Editing a nanobody against the bacillithiol system protein YtxJ

Target, YtxJ from Fodinibius: MGLFDSIKGAFSGPEPADCWHVLEKPEEVSDVAEASRTSPQLIYKHSYRCATCLFARQRIEDIADDIRKKATLHFVDVLARRPVSDRITEMLAVRHESPQLLLLYRGKVVWHASHGAIKADAVLSELKKLDVPVDT

Starting nanobody: QVQLQESGGGLVQPGGSLRLSCAASGSTISGYIMGWYRQAPGKQRELVAAINTDGTGYYADSVKGRFTISRDNAKNTVYLQMNSLKPEDTAVYYCTAYNSASDTYYWGQGTQVTVSS

The predicted pose of the binder on its target:
């Protein structure tokens, strides 16, 4: 399901929107932190009240296939799910901003960016730095 | 519920200008984030410009400095002024209205812009 077509389904192919794991409840933040012990996790905080967030979301979705080779993508609607957003700030100790992207690995935030700093090449570069076992 | 109709597309030479219009009906646009997306053949749609309810415009890097989005809430219309057009601007351009309270997008039918010598 594409973001472009969320209202009618008429205008885009299959979607980057399937790339997101939407966080609905605050306790899921602990689950993401736990998953990050072995696999990189990205948490994206989005506000539907700003056009800047639309551009940040598009930049992430444009590279979602590459991101998902190494990391799981999580989406938070900071307006509709304020308790989730608050929990992220409490647990991860990064000042709240939106749009904001946080990269978790080995149980901690290893990188974050907000607003215009959310850039495709920055995200891919940070993922590349991680020493993630390829294996299985 | 919003209906959107784009107009103003056409064929233009590189370096030329076009002004796209998006007329809205069914509801006023004053409470919506309005935007223009484009889709070139074989490519995904991309957000080109968006304008907040307060009139502040935002642009993709590929069009910044060349395109200007504006809104006229009294006429229930959004515009995209496109200057210094390049062949890579060739696409179908879609107007959107975004309802932030419901995460709902409304889309127009699109208007073709072709930049070619």
């Amino acid at each position: 399901m594409g973001l472009f077509d969320s209202i009618k389904g008429a205008f885009s192919g299959p979607e980057p929107a399937d790339c997101w794991h939407v966080l609905e409840k605050p306790e899921e933040v602990s689950d993401v932190a736990e998953a990050s012990r072995t696999s990189p996790q990205l948490i994206y905080k989005h506000s539907y009240r700003c056009a800047t967030c639309l551009f940040a979301r598009q930049r992430i979705e444009d590279i979602a296939d590459d991101i998902r080779k190494k990391a799981t993508l999580h989406f938070v609607d900071v307006l509709a799910r304020r308790p989730v957003s608050d929990r992220i700030t409490e647990m991860l100790a990064v000042r709240h901003e939106s749009p904001q992207l946080l990269l978790l690995y080995r149980g901690k935030v290893v990188w974050h960016a907000s607003h215009g700093a959310i850039k495709a090449d920055a995200v891919l570069s940070e993922l590349k730095k991680l020493d993630v076992p390829v294996d299985t | 519920q919003v209906q959107l109709q784009e107009s103003g597309g056409g064929l233009v030479q590189p370096g030329g200008s076009l002004r796209l219009s998006c007329a809205a009906s069914g509801s006023t646009i004053s409470g919506y984030i309005m935007g223009w997306y484009r889709q070139a053949p074989g490519k995904q749609r991309e957000l080109v410009a968006a304008i907040n309810t307060d009139g502040t415009g935002y642009y993709a890097d590929s069009v910044k400095g060349r395109f200007t989005i504006s809104r006229d809430n009294a006429k229930n219309t959004v515009y995209l002024q496109m200057n210094s057009l390049k062949p890579e601007d060739t696409a179908v351009y879609y107007c959107t209205a975004y309802n932030s309270a419901s995460d709902t997008y409304y889309w127009g039918q699109g208007t073709q812009v072709t930049v070619s010598s």

The site centres on the target's Tyr48, Arg49 and Cys50 loop and the helix bearing Ala51, Leu54, Phe55 and Gln58. The nanobody's CDR1, CDR2 and framework Leu47 meet this patch, while CDR3 and framework Trp107 span from the loop to the target's Ile7 and Phe11. Numbering runs sequentially along each chain rather than by an antibody scheme.

All structures and outcomes here are computed, and none has been checked by experiment. Each candidate edits the baseline, the best nanobody so far.

How does candidate 1 fare with Tyr58 to Gly in CDR2, and Ser100 to Arg and Tyr105 to Arg in CDR3?

Result: Predicted affinity falls. No reliable pose emerges, so explanations are tentative. Glycine removes a ring that rests on the target's Ala51 and Phe55, and Arg100 may be repelled by the target's Arg49, which Ser100 touches.

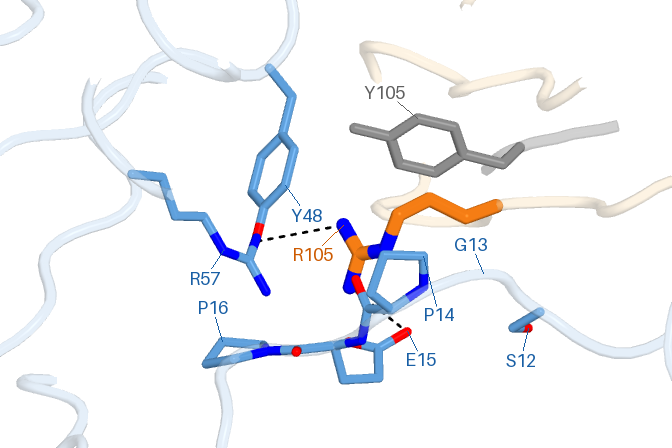
Tyr105 to Arg near the target's Pro14, Glu15 and Tyr48, with the old side chain gray, the new one orange and target residues blue. These views use one predicted model apiece and draw its polar contacts as dashes; only those that persist from model to model count as bonds in the text.

What follows from Gly57 to Thr in CDR2, with Asn99 to Asp and Ala101 to Leu in CDR3?

Result: The candidate underperforms in silico. Its placement is uncertain, and none of the original residues holds a steady contact, so the contacts leave the loss unexplained.

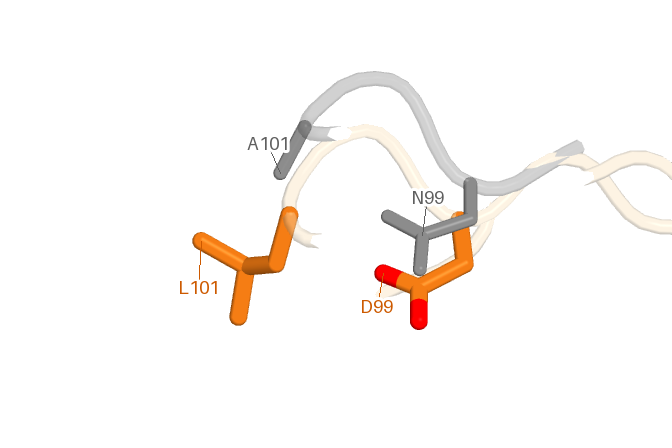
Ala101 to Leu and Asn99 to Asp, overlaid on the baseline pose, with no target residue near enough to draw.

Candidate 3 combines Ala50 to Val and Tyr59 to Ile in CDR2 with Thr104 to Asn in CDR3. What happens?

Result: These edits are expected to reduce affinity. Ala50 grazes the target's Ala51 and Phe55, Tyr59 grazes that same phenylalanine, and Thr104 has no steady partner. Branched valine might crowd the helix, but the new pose is too doubtful to tell.

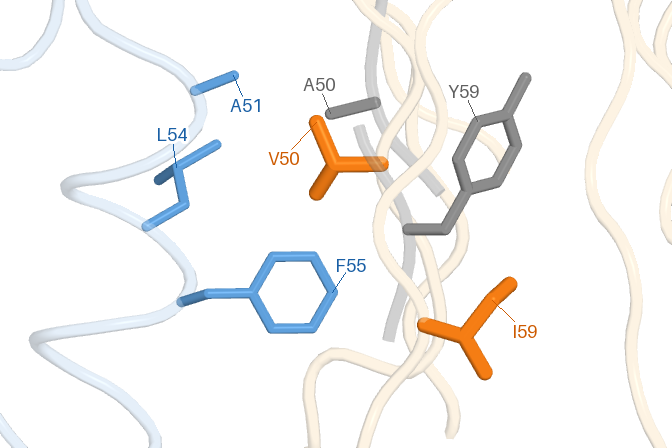
Ala50 to Val and Tyr59 to Ile with the target's Ala51, Leu54 and Phe55.

What about Ile33 to Arg in CDR1, with Tyr105 to His and Tyr106 to Trp in CDR3?

Result: Predicted affinity decreases, and the complex is poorly defined. Ile33 lies against the target's Arg49, Cys50 and Ala51, where another positive charge may be unwelcome. Trp106 also enlarges a ring already resting on the target's Ile7.

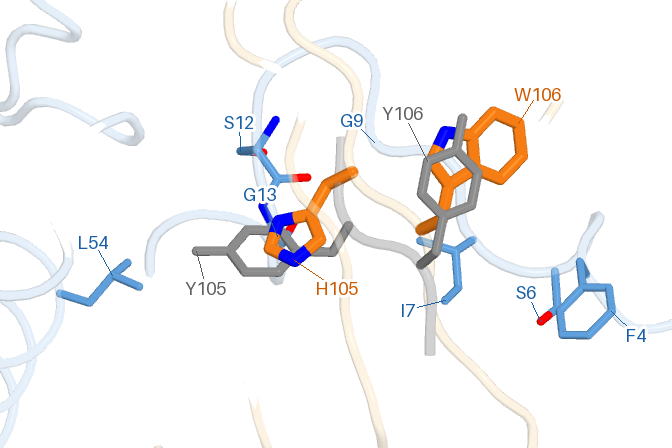
Tyr105 to His and Tyr106 to Trp with the target's Phe4, Ile7 and Leu54.

How do Ala50 to Thr, Ser100 to Asp and Tyr105 to His compare with the baseline?

Result: They underperform in silico. Aspartate could in principle pair with the target's Arg49, beside Ser100, but no dependable pose shows this, and either of the other edits could mask a benefit.

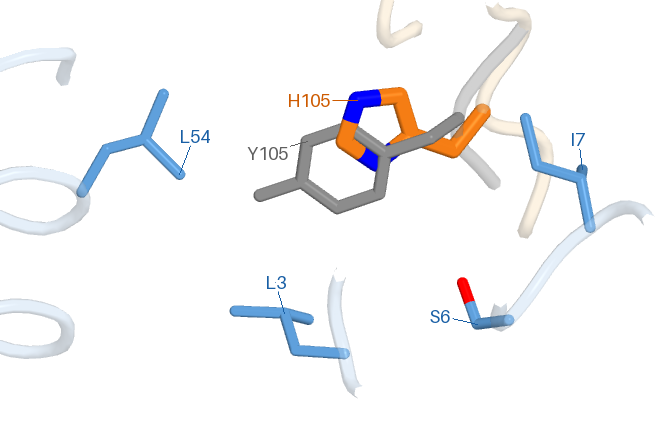
Tyr105 to His, overlaid on the baseline pose, with the target's Leu3, Ile7 and Leu54.

Candidate 6 carries Asn52 to Glu and Tyr58 to Phe in CDR2, and Asp103 to Leu in CDR3. Which way does the prediction move?

Result: Predicted affinity rises. Glu52 keeps asparagine's hydrogen bond to the backbone of the target's Ala51 and now also presses against that residue. Phe58 retains the target's Ala51 and Phe55 and adds Thr52, while Leu103 gives up a faint touch on the target's Tyr48. Closer CDR2 packing is a plausible cause, and all three edits enter the baseline.

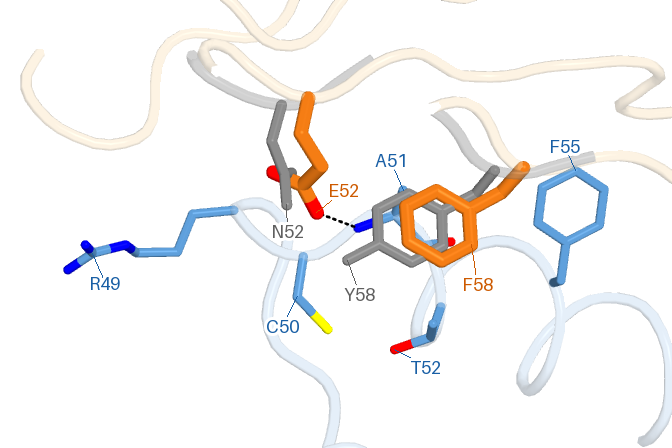
Tyr58 to Phe and Asn52 to Glu with the target's Ala51, Thr52 and Phe55.

What is the effect of Ala50 to Asp, Glu52 to Ser and Tyr106 to Phe?

Result: Predicted affinity falls, with no trustworthy pose. Asp50 would bring charge near the target's nonpolar Ala51, Leu54 and Phe55, and Ser52 may be too short to keep the backbone hydrogen bond. Tyr106 has no steady contact to lose in this baseline.

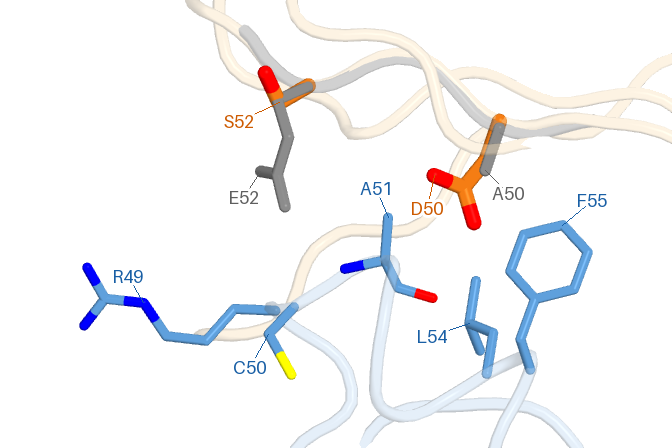
Ala50 to Asp and Glu52 to Ser, overlaid on the baseline pose, with the target's Ala51, Leu54 and Phe55.

How does candidate 8 do with Ala50 to Gly and Leu103 to Val?

Result: It underperforms in silico by a wide margin. Ala50 only brushes the target's helix and Leu103 has no steady partner, so the size of the loss is unexplained. Glycine may loosen CDR2, though the model cannot place this candidate with confidence.

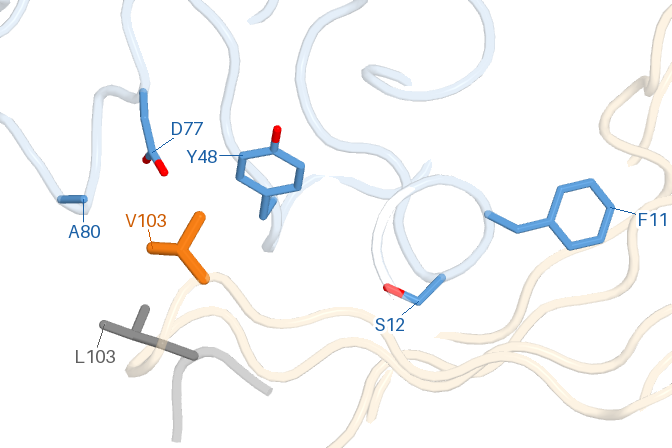
Leu103 to Val with the target's Tyr48, Asp77 and Ala80.

What comes of Met34 to Val in CDR1, with Gly57 to Ala and Phe58 to Ala in CDR2?

Result: Predicted affinity increases sharply. Positions 34 and 57 have no steady contact before or after, and Ala58 keeps the target's Ala51 and Phe55 but loses Thr52. Ile33 gains the target's Leu54 and Ala50 settles on the target's Ala51, while Ile33 and Ser100 leave the target's Arg49. The smaller side chain may let the helix sit closer, although no edit is tested alone. This becomes the baseline.

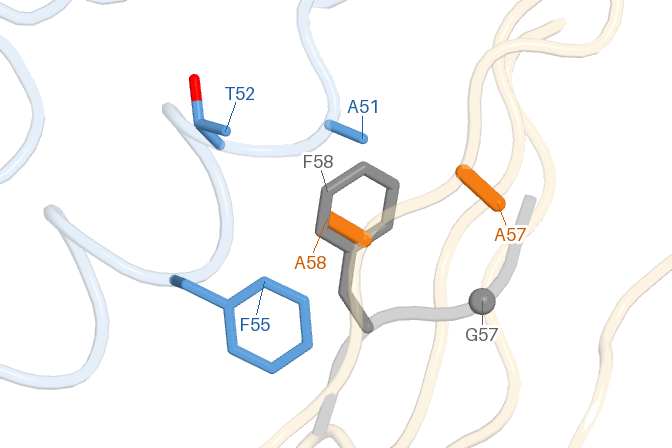
Phe58 to Ala and Gly57 to Ala with the target's Ala51, Thr52 and Phe55.

Candidate 10 makes Ala58 to Thr and Ser100 to Thr. How does it compare?

Result: The pair is expected to reduce affinity greatly. The pose shifts, and Thr100 meets the target's Arg49 where serine skims Tyr48 and Leu79. Thr58 keeps the target's Phe55 but loses Ala51, and Ile33 loses the target's Ala51 and Leu54. Branching at either position may unseat the helix.

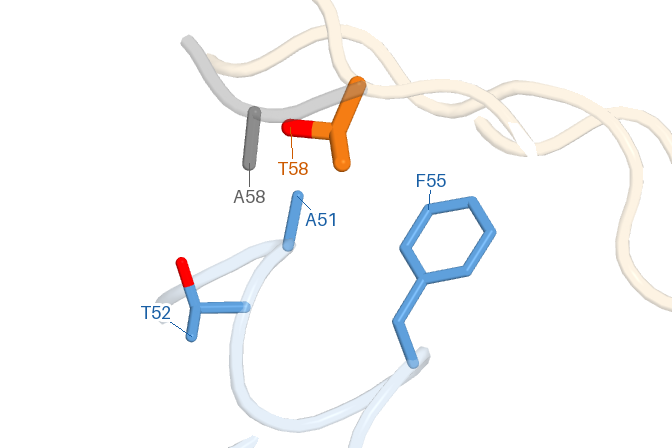
Ala58 to Thr with the target's Ala51, Thr52 and Phe55.

What happens with Ala58 to Gly, plus Tyr98 to Phe and Ala101 to Arg in CDR3?

Result: Predicted affinity decreases. Phe98 adds the target's Pro14 to its Tyr48 contact, but Gly58 only grazes the target's Phe55, and Arg101 brings like charge near the target's Arg49. Ile33 trades the target's Ala51 and Leu54 for Arg49, and Ala50 loses its hold on the helix. Thinner packing and repulsion may both contribute.

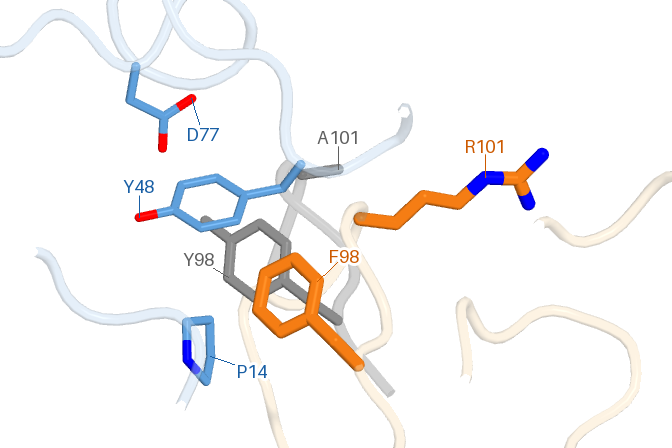
Tyr98 to Phe and Ala101 to Arg with the target's Pro14, Tyr48 and Asp77.

How does the combination of Ala50 to Thr, Tyr59 to Phe and Tyr98 to Arg perform?

Result: Predicted affinity falls steeply, and the binding mode is unresolved. The edits put at risk Ala50's fit against the target's Ala51 and Tyr98's against the target's Tyr48. Tyr59 has only a marginal contact to lose.

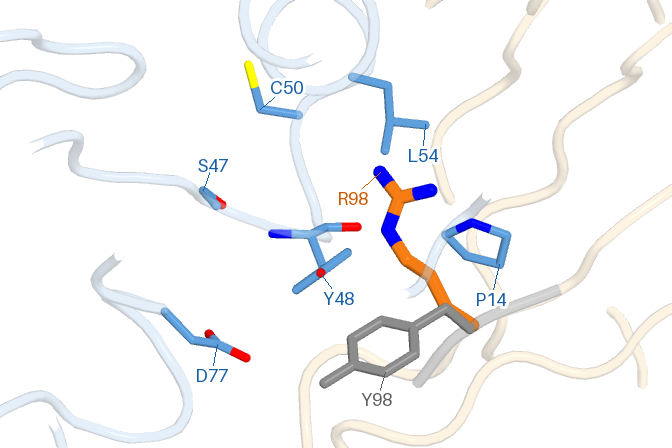
Tyr98 to Arg, overlaid on the baseline pose, with the target's Pro14, Tyr48 and Asp77.

Candidate 13 alters CDR3 with Ser100 to Asn, Leu103 to Val and Tyr105 to His. What is the outcome?

Result: It underperforms heavily in silico. In this baseline Tyr105 lies against the target's Pro14, Glu15 and Tyr48, hydrogen bonding to Tyr48 and the Pro14 backbone. His105 keeps only the packing on that tyrosine, a likely cost. The pose moves, bringing Asn100 to the target's Arg49 and Val103 to the target's Phe75.

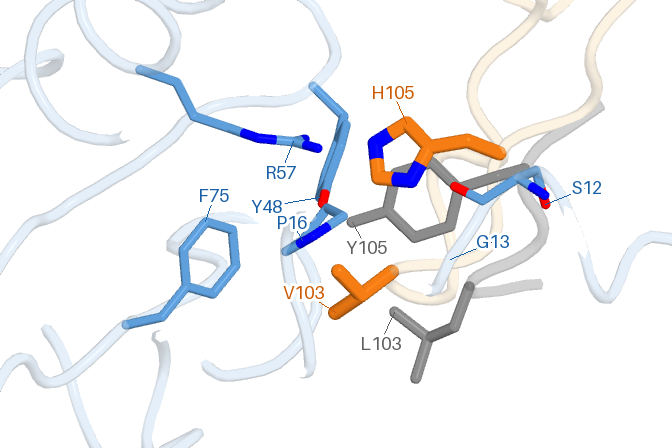
Tyr105 to His and Leu103 to Val, with the baseline overlaid on the new pose, beside the target's Pro16, Tyr48 and Phe75.

What do Tyr98 to Val and Thr104 to Ser do in CDR3?

Result: They are expected to enhance affinity greatly. Position 98 moves from the target's Tyr48 to Pro14, while position 104 still lacks a steady contact. Leu103 now leans on the target's Tyr48, and framework Tyr37 gains the target's Ser12. Removing the ring may make room for the target's proline-bearing loop. Both edits join the baseline.

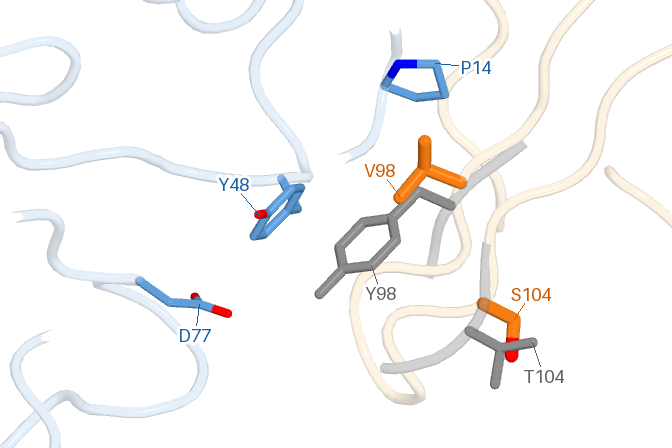
Tyr98 to Val and Thr104 to Ser with the target's Pro14, Tyr48 and Asp77.

How does candidate 15 fare with Val98 to Met and Tyr105 to Ile?

Result: Predicted affinity decreases markedly. Flexible Met98 only skims the target's Pro14. Ile105 keeps the target's Pro14 and Glu15 but, having neither ring nor hydroxyl, loses both the packing and the hydrogen bond with the target's Tyr48. Tyr37 also loses a hydrogen bond to the target's Gly13 backbone.

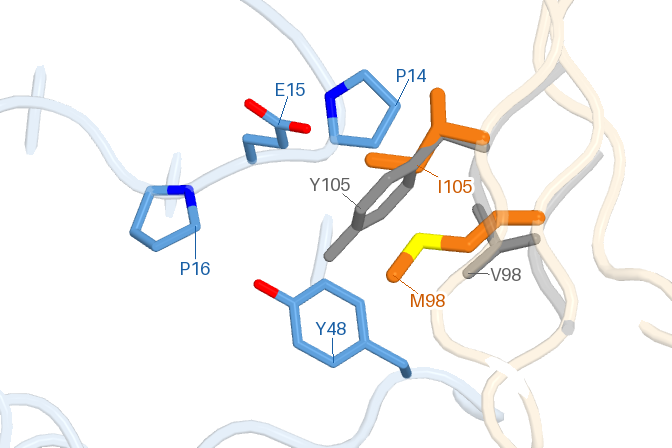
Tyr105 to Ile and Val98 to Met with the target's Pro14, Glu15 and Tyr48.

What follows from Ala50 to Asn, with Thr96 to Ser and Tyr105 to Phe in CDR3?

Result: A large fall in affinity is predicted. Asn50 gains a hydrogen bond to the target's Ala51 backbone, and Ser96 stays on the target's Pro14. Phe105 preserves tyrosine's packing but cannot hydrogen bond to the target's Tyr48, and Tyr37's backbone bond disappears again. The parallel with candidate 15 suggests that the hydroxyl matters, without isolating it.

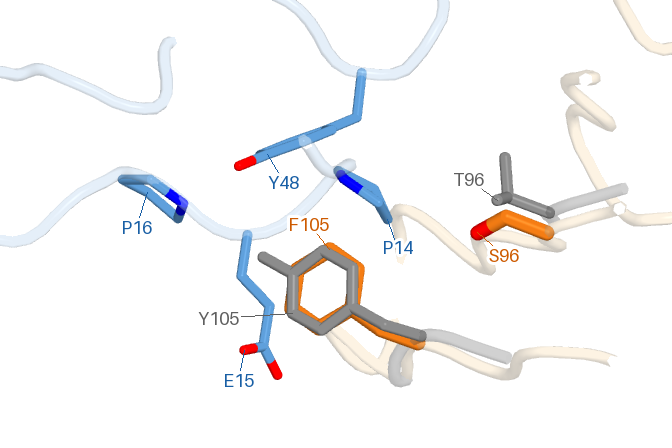
Tyr105 to Phe and Thr96 to Ser with the target's Pro14, Glu15 and Tyr48.

What is the effect of Ile33 to Arg together with Ser100 to Arg?

Result: The candidate badly underperforms in silico and finds no convincing pose. In this baseline Ile33 rests on the target's Arg49 and Cys50, and Ser100 on the target's Tyr48. Two long, positive side chains may crowd that loop and repel its arginine.

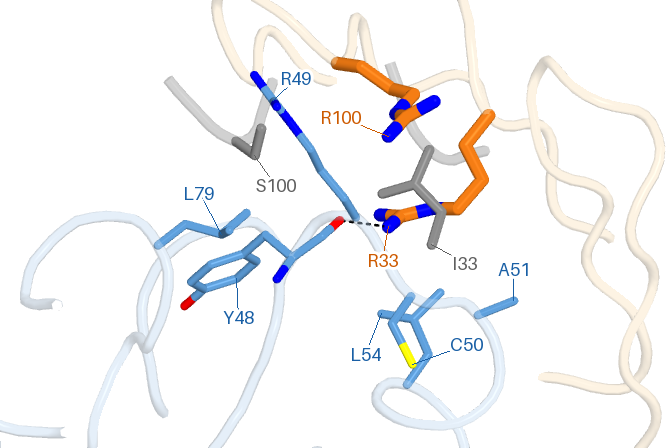
Ile33 to Arg and Ser100 to Arg with the target's Tyr48, Arg49 and Cys50.

Candidate 14 is the best overall, with a confidently modelled interface and much higher predicted affinity than the start. It carries Met34 to Val, Asn52 to Glu, Gly57 to Ala, Tyr58 to Ala, Tyr98 to Val, Asp103 to Leu and Thr104 to Ser.

Final nanobody: QVQLQESGGGLVQPGGSLRLSCAASGSTISGYIVGWYRQAPGKQRELVAAIETDGTAAYADSVKGRFTISRDNAKNTVYLQMNSLKPEDTAVYYCTAVNSASLSYYWGQGTQVTVSS

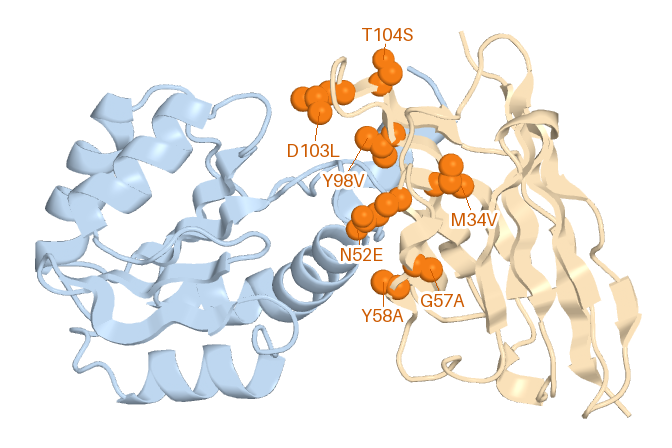
The whole final complex, with the target pale blue, the nanobody pale orange and side chains that differ from the start as orange spheres.

Because the edits come in groups, preferences at single positions remain inferences. Against the target's helix, the predictions favor compact nonpolar side chains at Ala50 and Ala58, with Glu52 hydrogen bonding to the helix backbone and Leu47 covering the target's Leu54 and Phe55. Around the target's Tyr48 to Cys50 loop, they favor hydrophobic Ile33 and Leu103, a small Ser100, and both the ring and hydroxyl of Tyr105. The target's Phe11 to Pro14 stretch is held by short, branched Thr96 and Val98 and by framework Tyr37, Arg45 and Trp107, with Tyr37 and Arg45 supplying hydrogen bonds to its backbone.

The predictions argue against added positive charge near the target's Arg49, and against glycine or threonine at the nanobody's position 58. They also favor leaving its Ala50, Ser100 and Tyr105 alone, since every candidate that replaces one of them underperforms in silico.